# Nanobody edits against a helix-turn-helix DNA binding domain protein

The target was a helix-turn-helix DNA binding domain protein.

Target sequence: MTTSTVHSRTPQFQLKDRLRLAREQRELEQIEIAAELGMSRATISNYERGVTAPGKLALNAWAAVCGVDPEWLRTGTPGEP

Starting nanobody (numbered sequentially, not by an antibody scheme): QVQLQESGGGLVQAGGSLRLSCAASGYTFSIFSYGWYRQAPGKEREFVAAIFSSGNTAYADSVKGRFTISRDNAKNTVYLQMNSLKPEDTAVYYCAARDSGPVPKLYWGQGTQVTVSS

Structure prediction before any mutation:
């Protein structure tokens, strides 16, 4: 069991949640980001429900389309400048 | 601020065609994507079609094969060609745009009424 060292309690987002948030902050519907990424809407939905996980290439493309830091998208933590 | 002006709506019989236009102005950044949405009375607004600067397009399943979105970058205008219209297509159609600026935002037109009589 892994415990975190906590000075205050902050809810954590899973990868599926960060994918959805990145798309939503760009105000894209699932069918729209699917078209831009060359994927089906069902594939997008499965990623955002956590049924399947995107590979490295898909994750980087997601970050680019949504204009977010790919390291934050991957880990929940911003990358080094 | 991005401003969008729709035109081309009207009354048409089922099976007919209409072409909607949406002209964009007032943008500081290039337009990342255009979209068309529609809202019938008493229903939520729904996605119809989108076109990205890449040329990629997306369509709602209910309109695939009947509607075609296109853009003319020289005129900063997006079009929605609507063929084989059905009474279920009756709605106010809204143009939407996303610029490429650092603050993501979806801009909306005022809407144009499309009415399809049976």
């Amino acid at each position: 069991m892994t415990t975190s060292t906590v000075h205050s309690r902050t809810p954590q987002f899973q990868l599926k949640d960060r994918l959805r948030l990145a798309r939503e902050q760009r105000e894209l519907e699932q069918i729209e980001i699917a078209a831009e990424l060359g994927m089906s809407r069902a594939t997008i939905s499965n990623y955002e429900r956590g049924v399947t996980a995107p590979g490295k290439l898909a994750l980087n493309a997601w970050a680019a389309v949504c204009g977010v830091d790919p390291e934050w998208l991957r880990t929940g933590t911003p990358g080094e400048p | 601020q991005v401003q969008l002006q729709e035109s081309g709506g009207g009354l048409v019989q089922a099976g007919g065609s209409l072409r909607l236009s949406c002209a964009a102005s007032g943008y500081t950044f290039s337009i990342f994507s255009y979209g068309w949405y529609r809202q019938a009375p008493g229903k939520e607004r729904e996605f119809v079609a989108a076109i990205f600067s890449s040329g990629n397009t997306a369509y709602a399943d209910s309109v695939k094969g009947r509607f075609t979105i296109s853009r003319d970058n020289a005129k900063n205008t997006v079009y929605l060609q609507m063929n084989s219209l059905k009474p279920e297509d009756t709605a106010v159609y809204y143009c939407a745009a996303r610029d490429s600026g650092p603050v993501p935002k979806l801009y909306w037109g005022q809407g144009t009424q499309v009415t399809v009589s049976s």

All structures and binding effects described here were computed, and none was measured.

## Round 1: F32L/S100T/V103I/P104N

With F32L/S100T/V103I/P104N, the binder was predicted to bind the target more avidly. In CDR3, Pro104 had only grazed target Gln25 and Arg26, whereas Asn104 rested against Gln25 and hydrogen-bonded to Arg26. Its polar amide may have helped, although no edit was tested alone. Binder Leu32 kept contact with target Arg26 but eased off Val65, Thr100 brushed Arg26, and Ile103 made no lasting contact.

Elsewhere, binder Tyr37 and Asn56 lost hydrogen bonds to target Glu32 and the Ala35 backbone, respectively, and binder Ala58 lost its packing against Ile31. This variant became the working design.

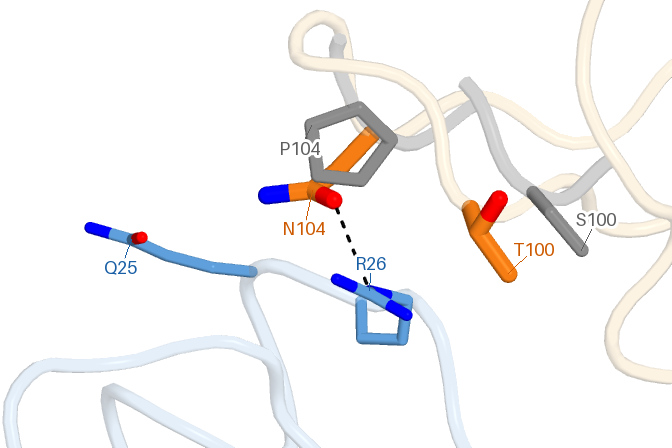
P104N and S100T beside target Gln25 and Arg26, with old side chains gray, new ones orange and target residues blue. Dashes in these pictures mark polar contacts in a single prediction; the discussion ignores those that don't recur across predictions.

## Round 2: L32I/S33T/N104P/L106K

For predicted binding, L32I/S33T/N104P/L106K was very harmful. No reliable complex emerged, so only the old contacts offered clues. The binder lost the Asn104 amide, and a charged lysine replaced Leu106, which had lain against target Glu27. The working design was unchanged.

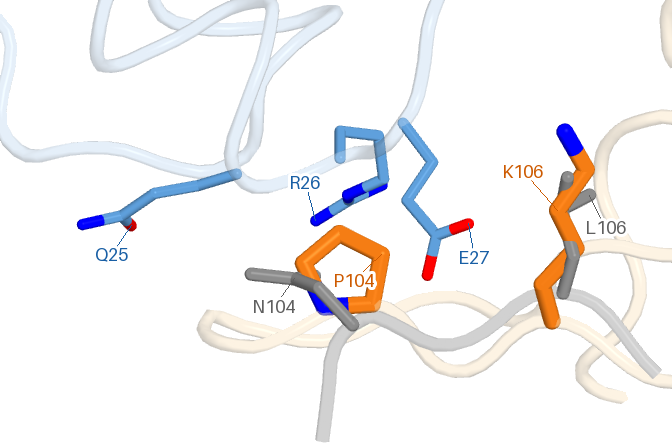
N104P and L106K overlaid on the earlier pose, near target Gln25, Arg26 and Glu27.

## Round 3: L32I/D99E/N104P/L106K

Modelled binding, given L32I/D99E/N104P/L106K, dropped sharply. Binder Asp99 had only skimmed target Arg26. The other three edits were shared with round 2, which cast suspicion on them as a group. The variant could not be placed with confidence and was discarded.

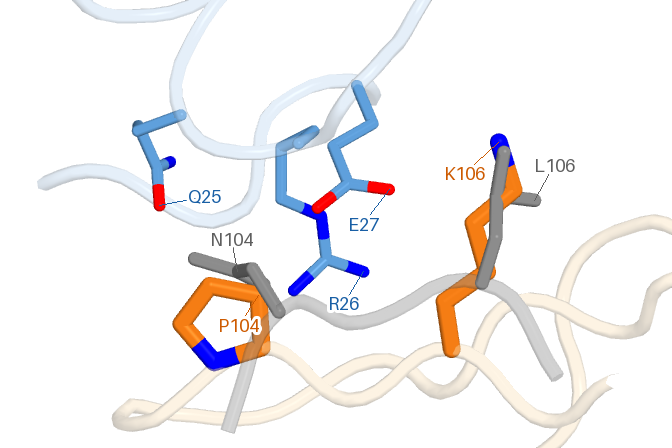
N104P and L106K with target Gln25, Arg26 and Glu27.

## Round 4: N56F/L106E

With N56F/L106E, the binder was expected to bind far less avidly. Phenylalanine could not reproduce the hydrogen bond from binder Asn56 to target Glu36, and a glutamate at binder position 106 may have repelled target Glu27. Neither edit was kept.

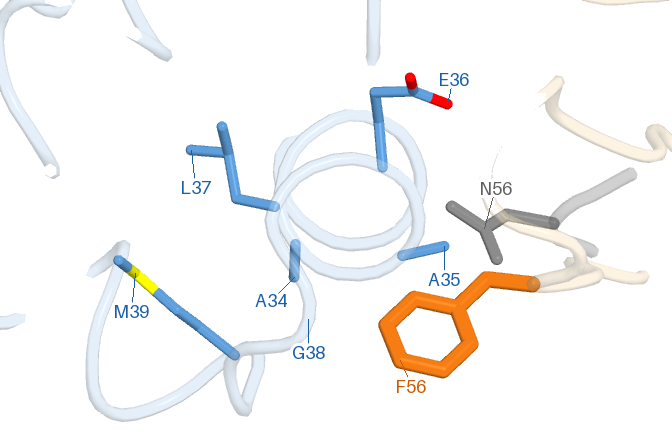
N56F beside the target stretch from Ala34 to Met39.

## Round 5: T57W/Y59M/R98I

T57W/Y59M/R98I was severely detrimental to computed binding and was set aside. Binder Arg98 had formed a salt bridge with target Glu32, hydrogen-bonded to the backbone of Arg26 and Glu27, and pressed against Arg26 and Leu28. Isoleucine could make none of those polar bonds, a likelier cause than changes to the lightly engaged binder Thr57 and Tyr59.

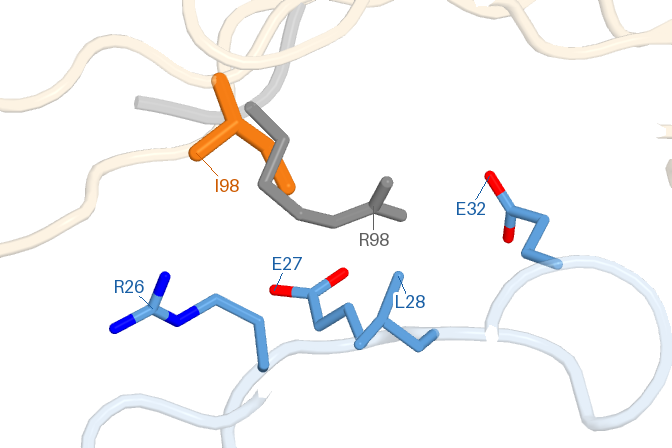
R98I overlaid on the earlier pose, among target Arg26, Glu27, Leu28 and Glu32.

## Round 6: L32V/A58I

Predicted binding fell steeply with L32V/A58I, and the working design stood. Binder Ala58 had sat against Glu32 on a target helix, where a branched side chain may not have fitted. Shortening binder Leu32 could also have cost its contact with target Arg26.

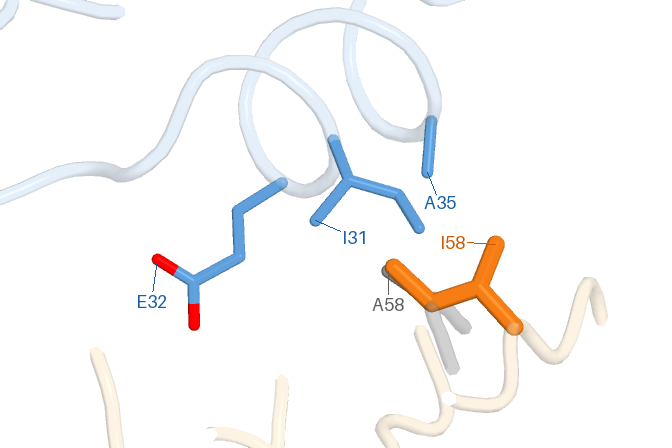
A58I beside target Ile31, Glu32 and Ala35.

## Round 7: N56F/D99Q/L106V

With N56F/D99Q/L106V, the binder was modelled as binding much more weakly. As in round 4, it gave up the Asn56 amide that bonded to target Glu36, while the shorter Val106 may have fitted less well against target Glu27. The edits were dropped.

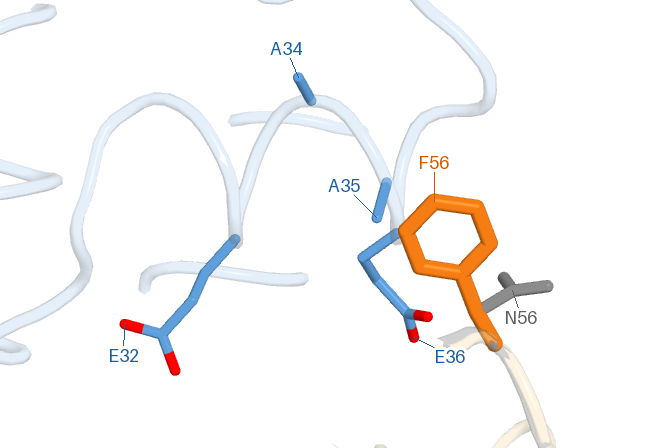
N56F overlaid on the earlier pose, near target Glu32, Ala35 and Glu36.

## Round 8: Y59M/P102S

For predicted binding, Y59M/P102S was beneficial. Contacts at the edited positions did not explain why: binder Met59 grazed target Ile31 as tyrosine had, and Ser102, like proline, found no steady partner. Binder Ala58 did regain its packing against target Ile31, suggesting an indirect effect. Both edits entered the working design.

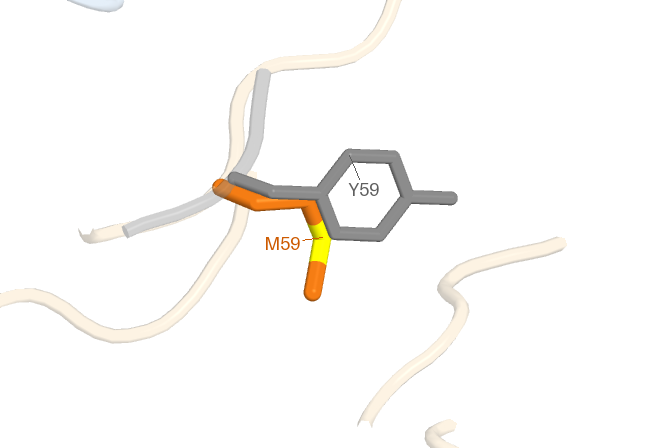
Y59M, with no target residue close enough to be drawn.

## Round 9: R98S/T100S/N104P

Computed binding, given R98S/T100S/N104P, dropped far below that of the working design, which was retained. Serine lacked the reach and charge that let binder Arg98 pair with target Glu32. Proline also removed the hydrogen bond from binder Asn104, by then made to target Gln25. Either loss could have mattered.

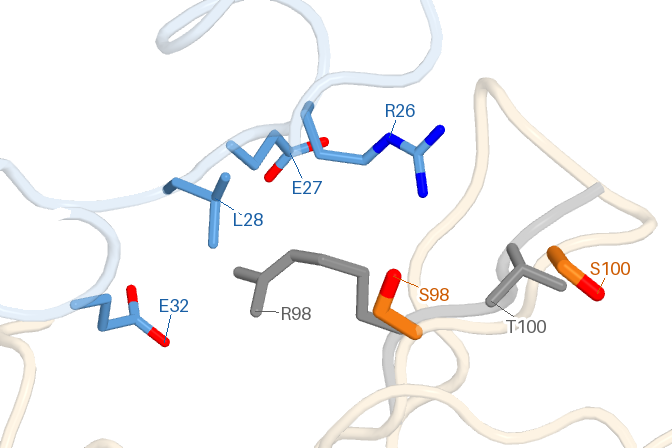
R98S and T100S overlaid on the earlier pose, near target Arg26, Glu27, Leu28 and Glu32.

## Round 10: F52N/S54N/N104T

With F52N/S54N/N104T, the binder was predicted to hold the target far less tightly. The ring of binder Phe52 had covered target Leu28, Glu32 and Glu36, a surface probably too broad for asparagine. Hydrogen bonds from binder Ser54 to target Glu36 and from Asn104 to Gln25 were also at risk. Nothing was carried forward.

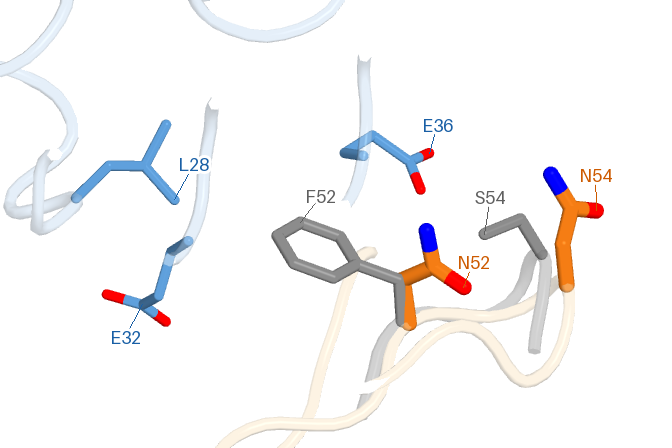
F52N and S54N overlaid on the earlier pose, beside target Leu28, Glu32 and Glu36.

## Round 11: S54T/R98S/D99L/N104Y

For modelled binding, S54T/R98S/D99L/N104Y was highly damaging. All four binder residues had made hydrogen bonds to the target. That from Asp99 to target Arg26 involved backbone and might have survived substitution, but the salt bridge from binder Arg98 could not. The variant was rejected.

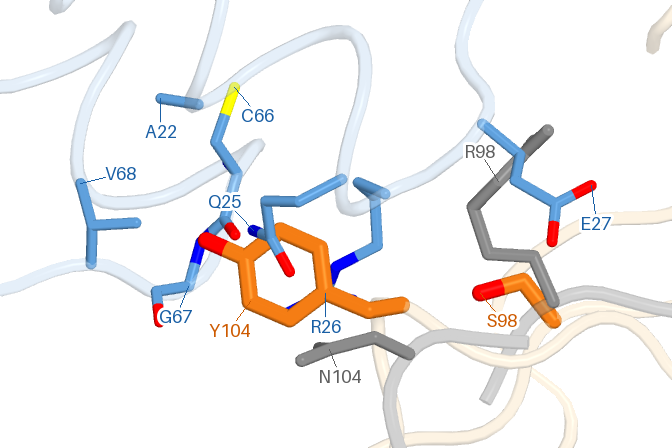
N104Y and R98S overlaid on the earlier pose, with target residues including Gln25, Arg26 and Glu27.

## Round 12: F52Y/T57M/T100Y/K105Y

Expected binding declined greatly with F52Y/T57M/T100Y/K105Y, so the working design remained. Binder Thr57, Thr100 and Lys105 had made only glancing contact with target Ala35, Arg26 and Glu27, respectively. Extra bulk there, or a hydroxyl added to binder Phe52, may have caused crowding, but the contacts did not settle the cause.

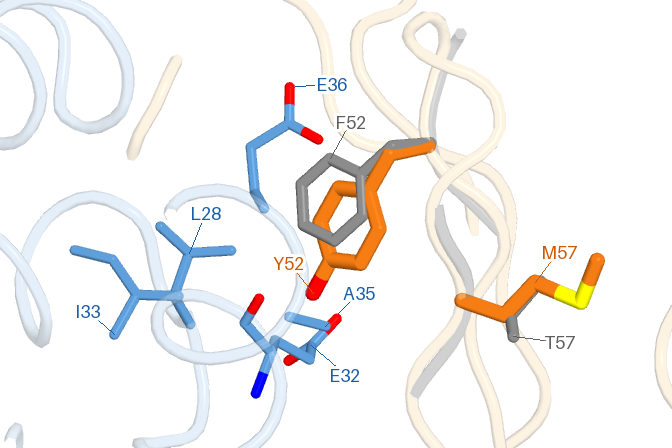
F52Y and T57M overlaid on the earlier pose, near target Leu28, Glu32, Ala35 and Glu36.

## Round 13: L32Y/A58V/T100R/N104S

With L32Y/A58V/T100R/N104S, the binder was expected to bind much less avidly. Valine may have been too wide where binder Ala58 met target Ile31 and Glu32, echoing round 6. Binder Arg100 could have repelled target Arg26, and Ser104 may have fallen short of target Gln25. None was adopted.

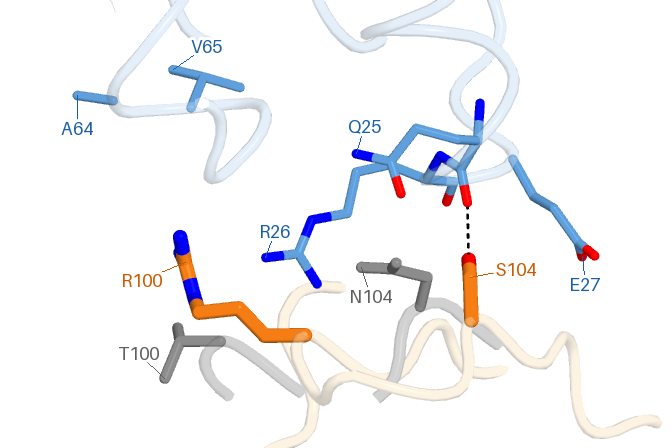
N104S and T100R near target Gln25, Arg26, Glu27 and Val65.

## Round 14: N56M/T57V/R98G/D99E

N56M/T57V/R98G/D99E did great harm to predicted binding and was discarded. Glycine removed the whole side chain of binder Arg98, and methionine could not donate the hydrogen bond that Asn56 had. Target Glu32 and Glu36 thus presumably each lost a polar partner.

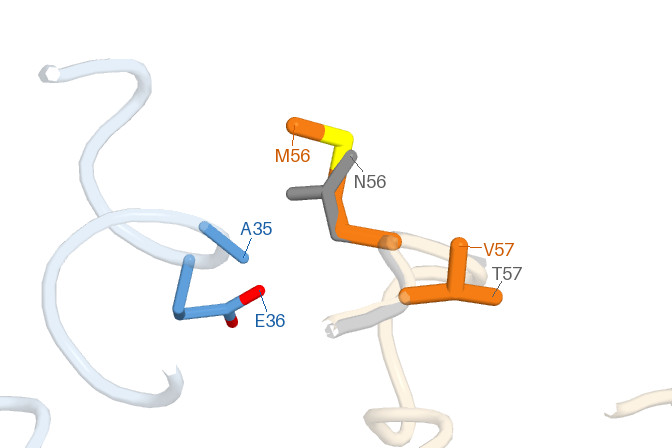
N56M and T57V overlaid on the earlier pose, beside target Ala35 and Glu36.

## Round 15: L32V/S54W/N56T

Modelled binding, given L32V/S54W/N56T, fell sharply. Binder Ser54 and Asn56 had both hydrogen-bonded to target Glu36, an arrangement that a bulky tryptophan and a shorter threonine may have upset. Binder Leu32 was by then only lightly engaged. The working design stayed as it was.

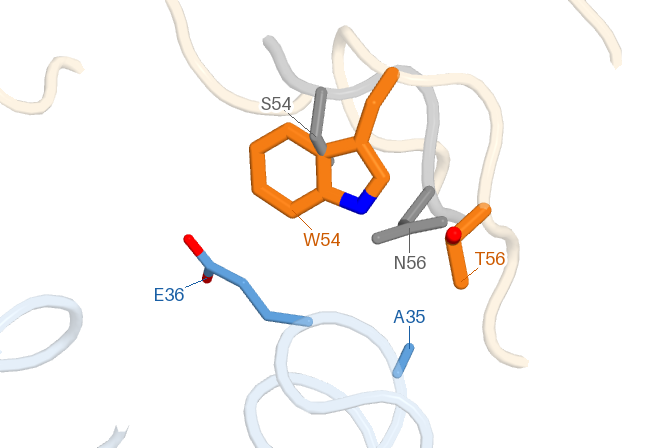
N56T and S54W with target Ala35 and Glu36.

## Round 16: M59V/D99E/S102G

With M59V/D99E/S102G, the binder was predicted to bind more avidly. Binder Val59 still grazed target Ile31, Glu99 kept the backbone hydrogen bond to target Arg26, and Gly102 had no steady contact. Binder Arg98 came close to the like charge of target Arg26, normally a penalty, so the contacts did not explain the gain. All three edits joined the working design, suggesting that D99E had not been the main problem in rounds 3 and 14.

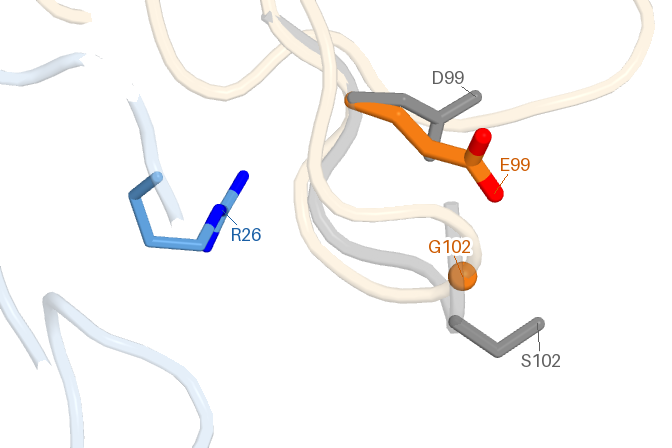
D99E and S102G with target Arg26.

## Round 17: L32V/T57R/R98L

For computed binding, L32V/T57R/R98L was very harmful. Leucine could not replace the polar bonds from binder Arg98 to target Glu32 and the nearby loop backbone, and a new arginine at binder position 57 apparently did not compensate. The edits were not kept.

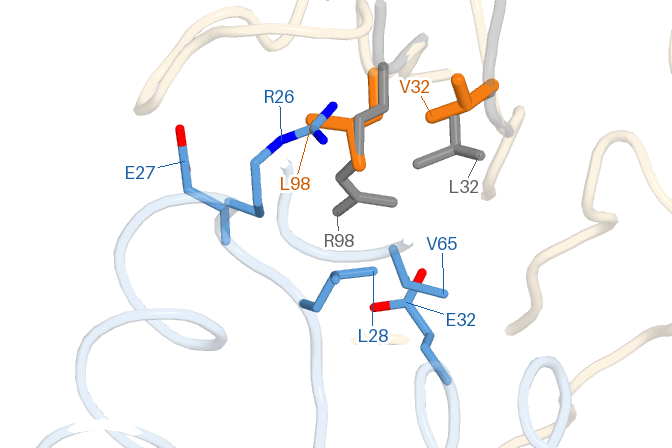
R98L and L32V overlaid on the earlier pose, near target Arg26, Glu27, Leu28, Glu32 and Val65.

## The resulting design and what the target favored

The best design came from round 16 and carried F32L/Y59V/D99E/S100T/P102G/V103I/P104N relative to the start. Its predicted binding was far better, and its interface was confidently modelled.

Final sequence: QVQLQESGGGLVQAGGSLRLSCAASGYTFSILSYGWYRQAPGKEREFVAAIFSSGNTAVADSVKGRFTISRDNAKNTVYLQMNSLKPEDTAVYYCAARETGGINKLYWGQGTQVTVSS

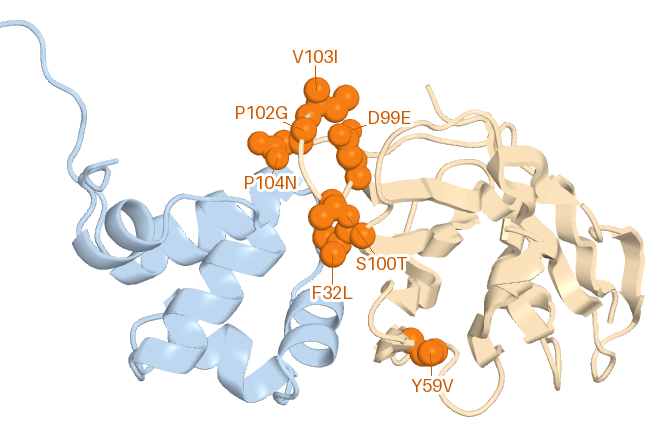
The final complex, with the target pale blue, the binder pale orange and side chains that differ from the start as orange spheres.

The predictions favored an arginine at binder position 98, linking target Glu32 to the backbone of Arg26 and Glu27. Along that end of the target site, they favored a binder amide at 104 for Gln25, a backbone hydrogen bond from 99 to Arg26, and leucine at 106 against Glu27. Around the target helix bearing Ile31, Glu32 and Glu36, the binder used aromatic Phe47 and Phe52, small Ala50 and Ala58, and compact hydrogen-bond donors at Ser54 and Asn56. Positions 47 and 50 were never varied.

The predictions argued against replacing binder Arg98, Phe52, Asn104 or Leu106, enlarging Ala58, or disturbing Ser54 and Asn56. These remained inferences, because edits always came in groups and no rejected variant gave a reliable complex. Binder positions 59, 102 and 103, with little or no target contact, appeared more open to change.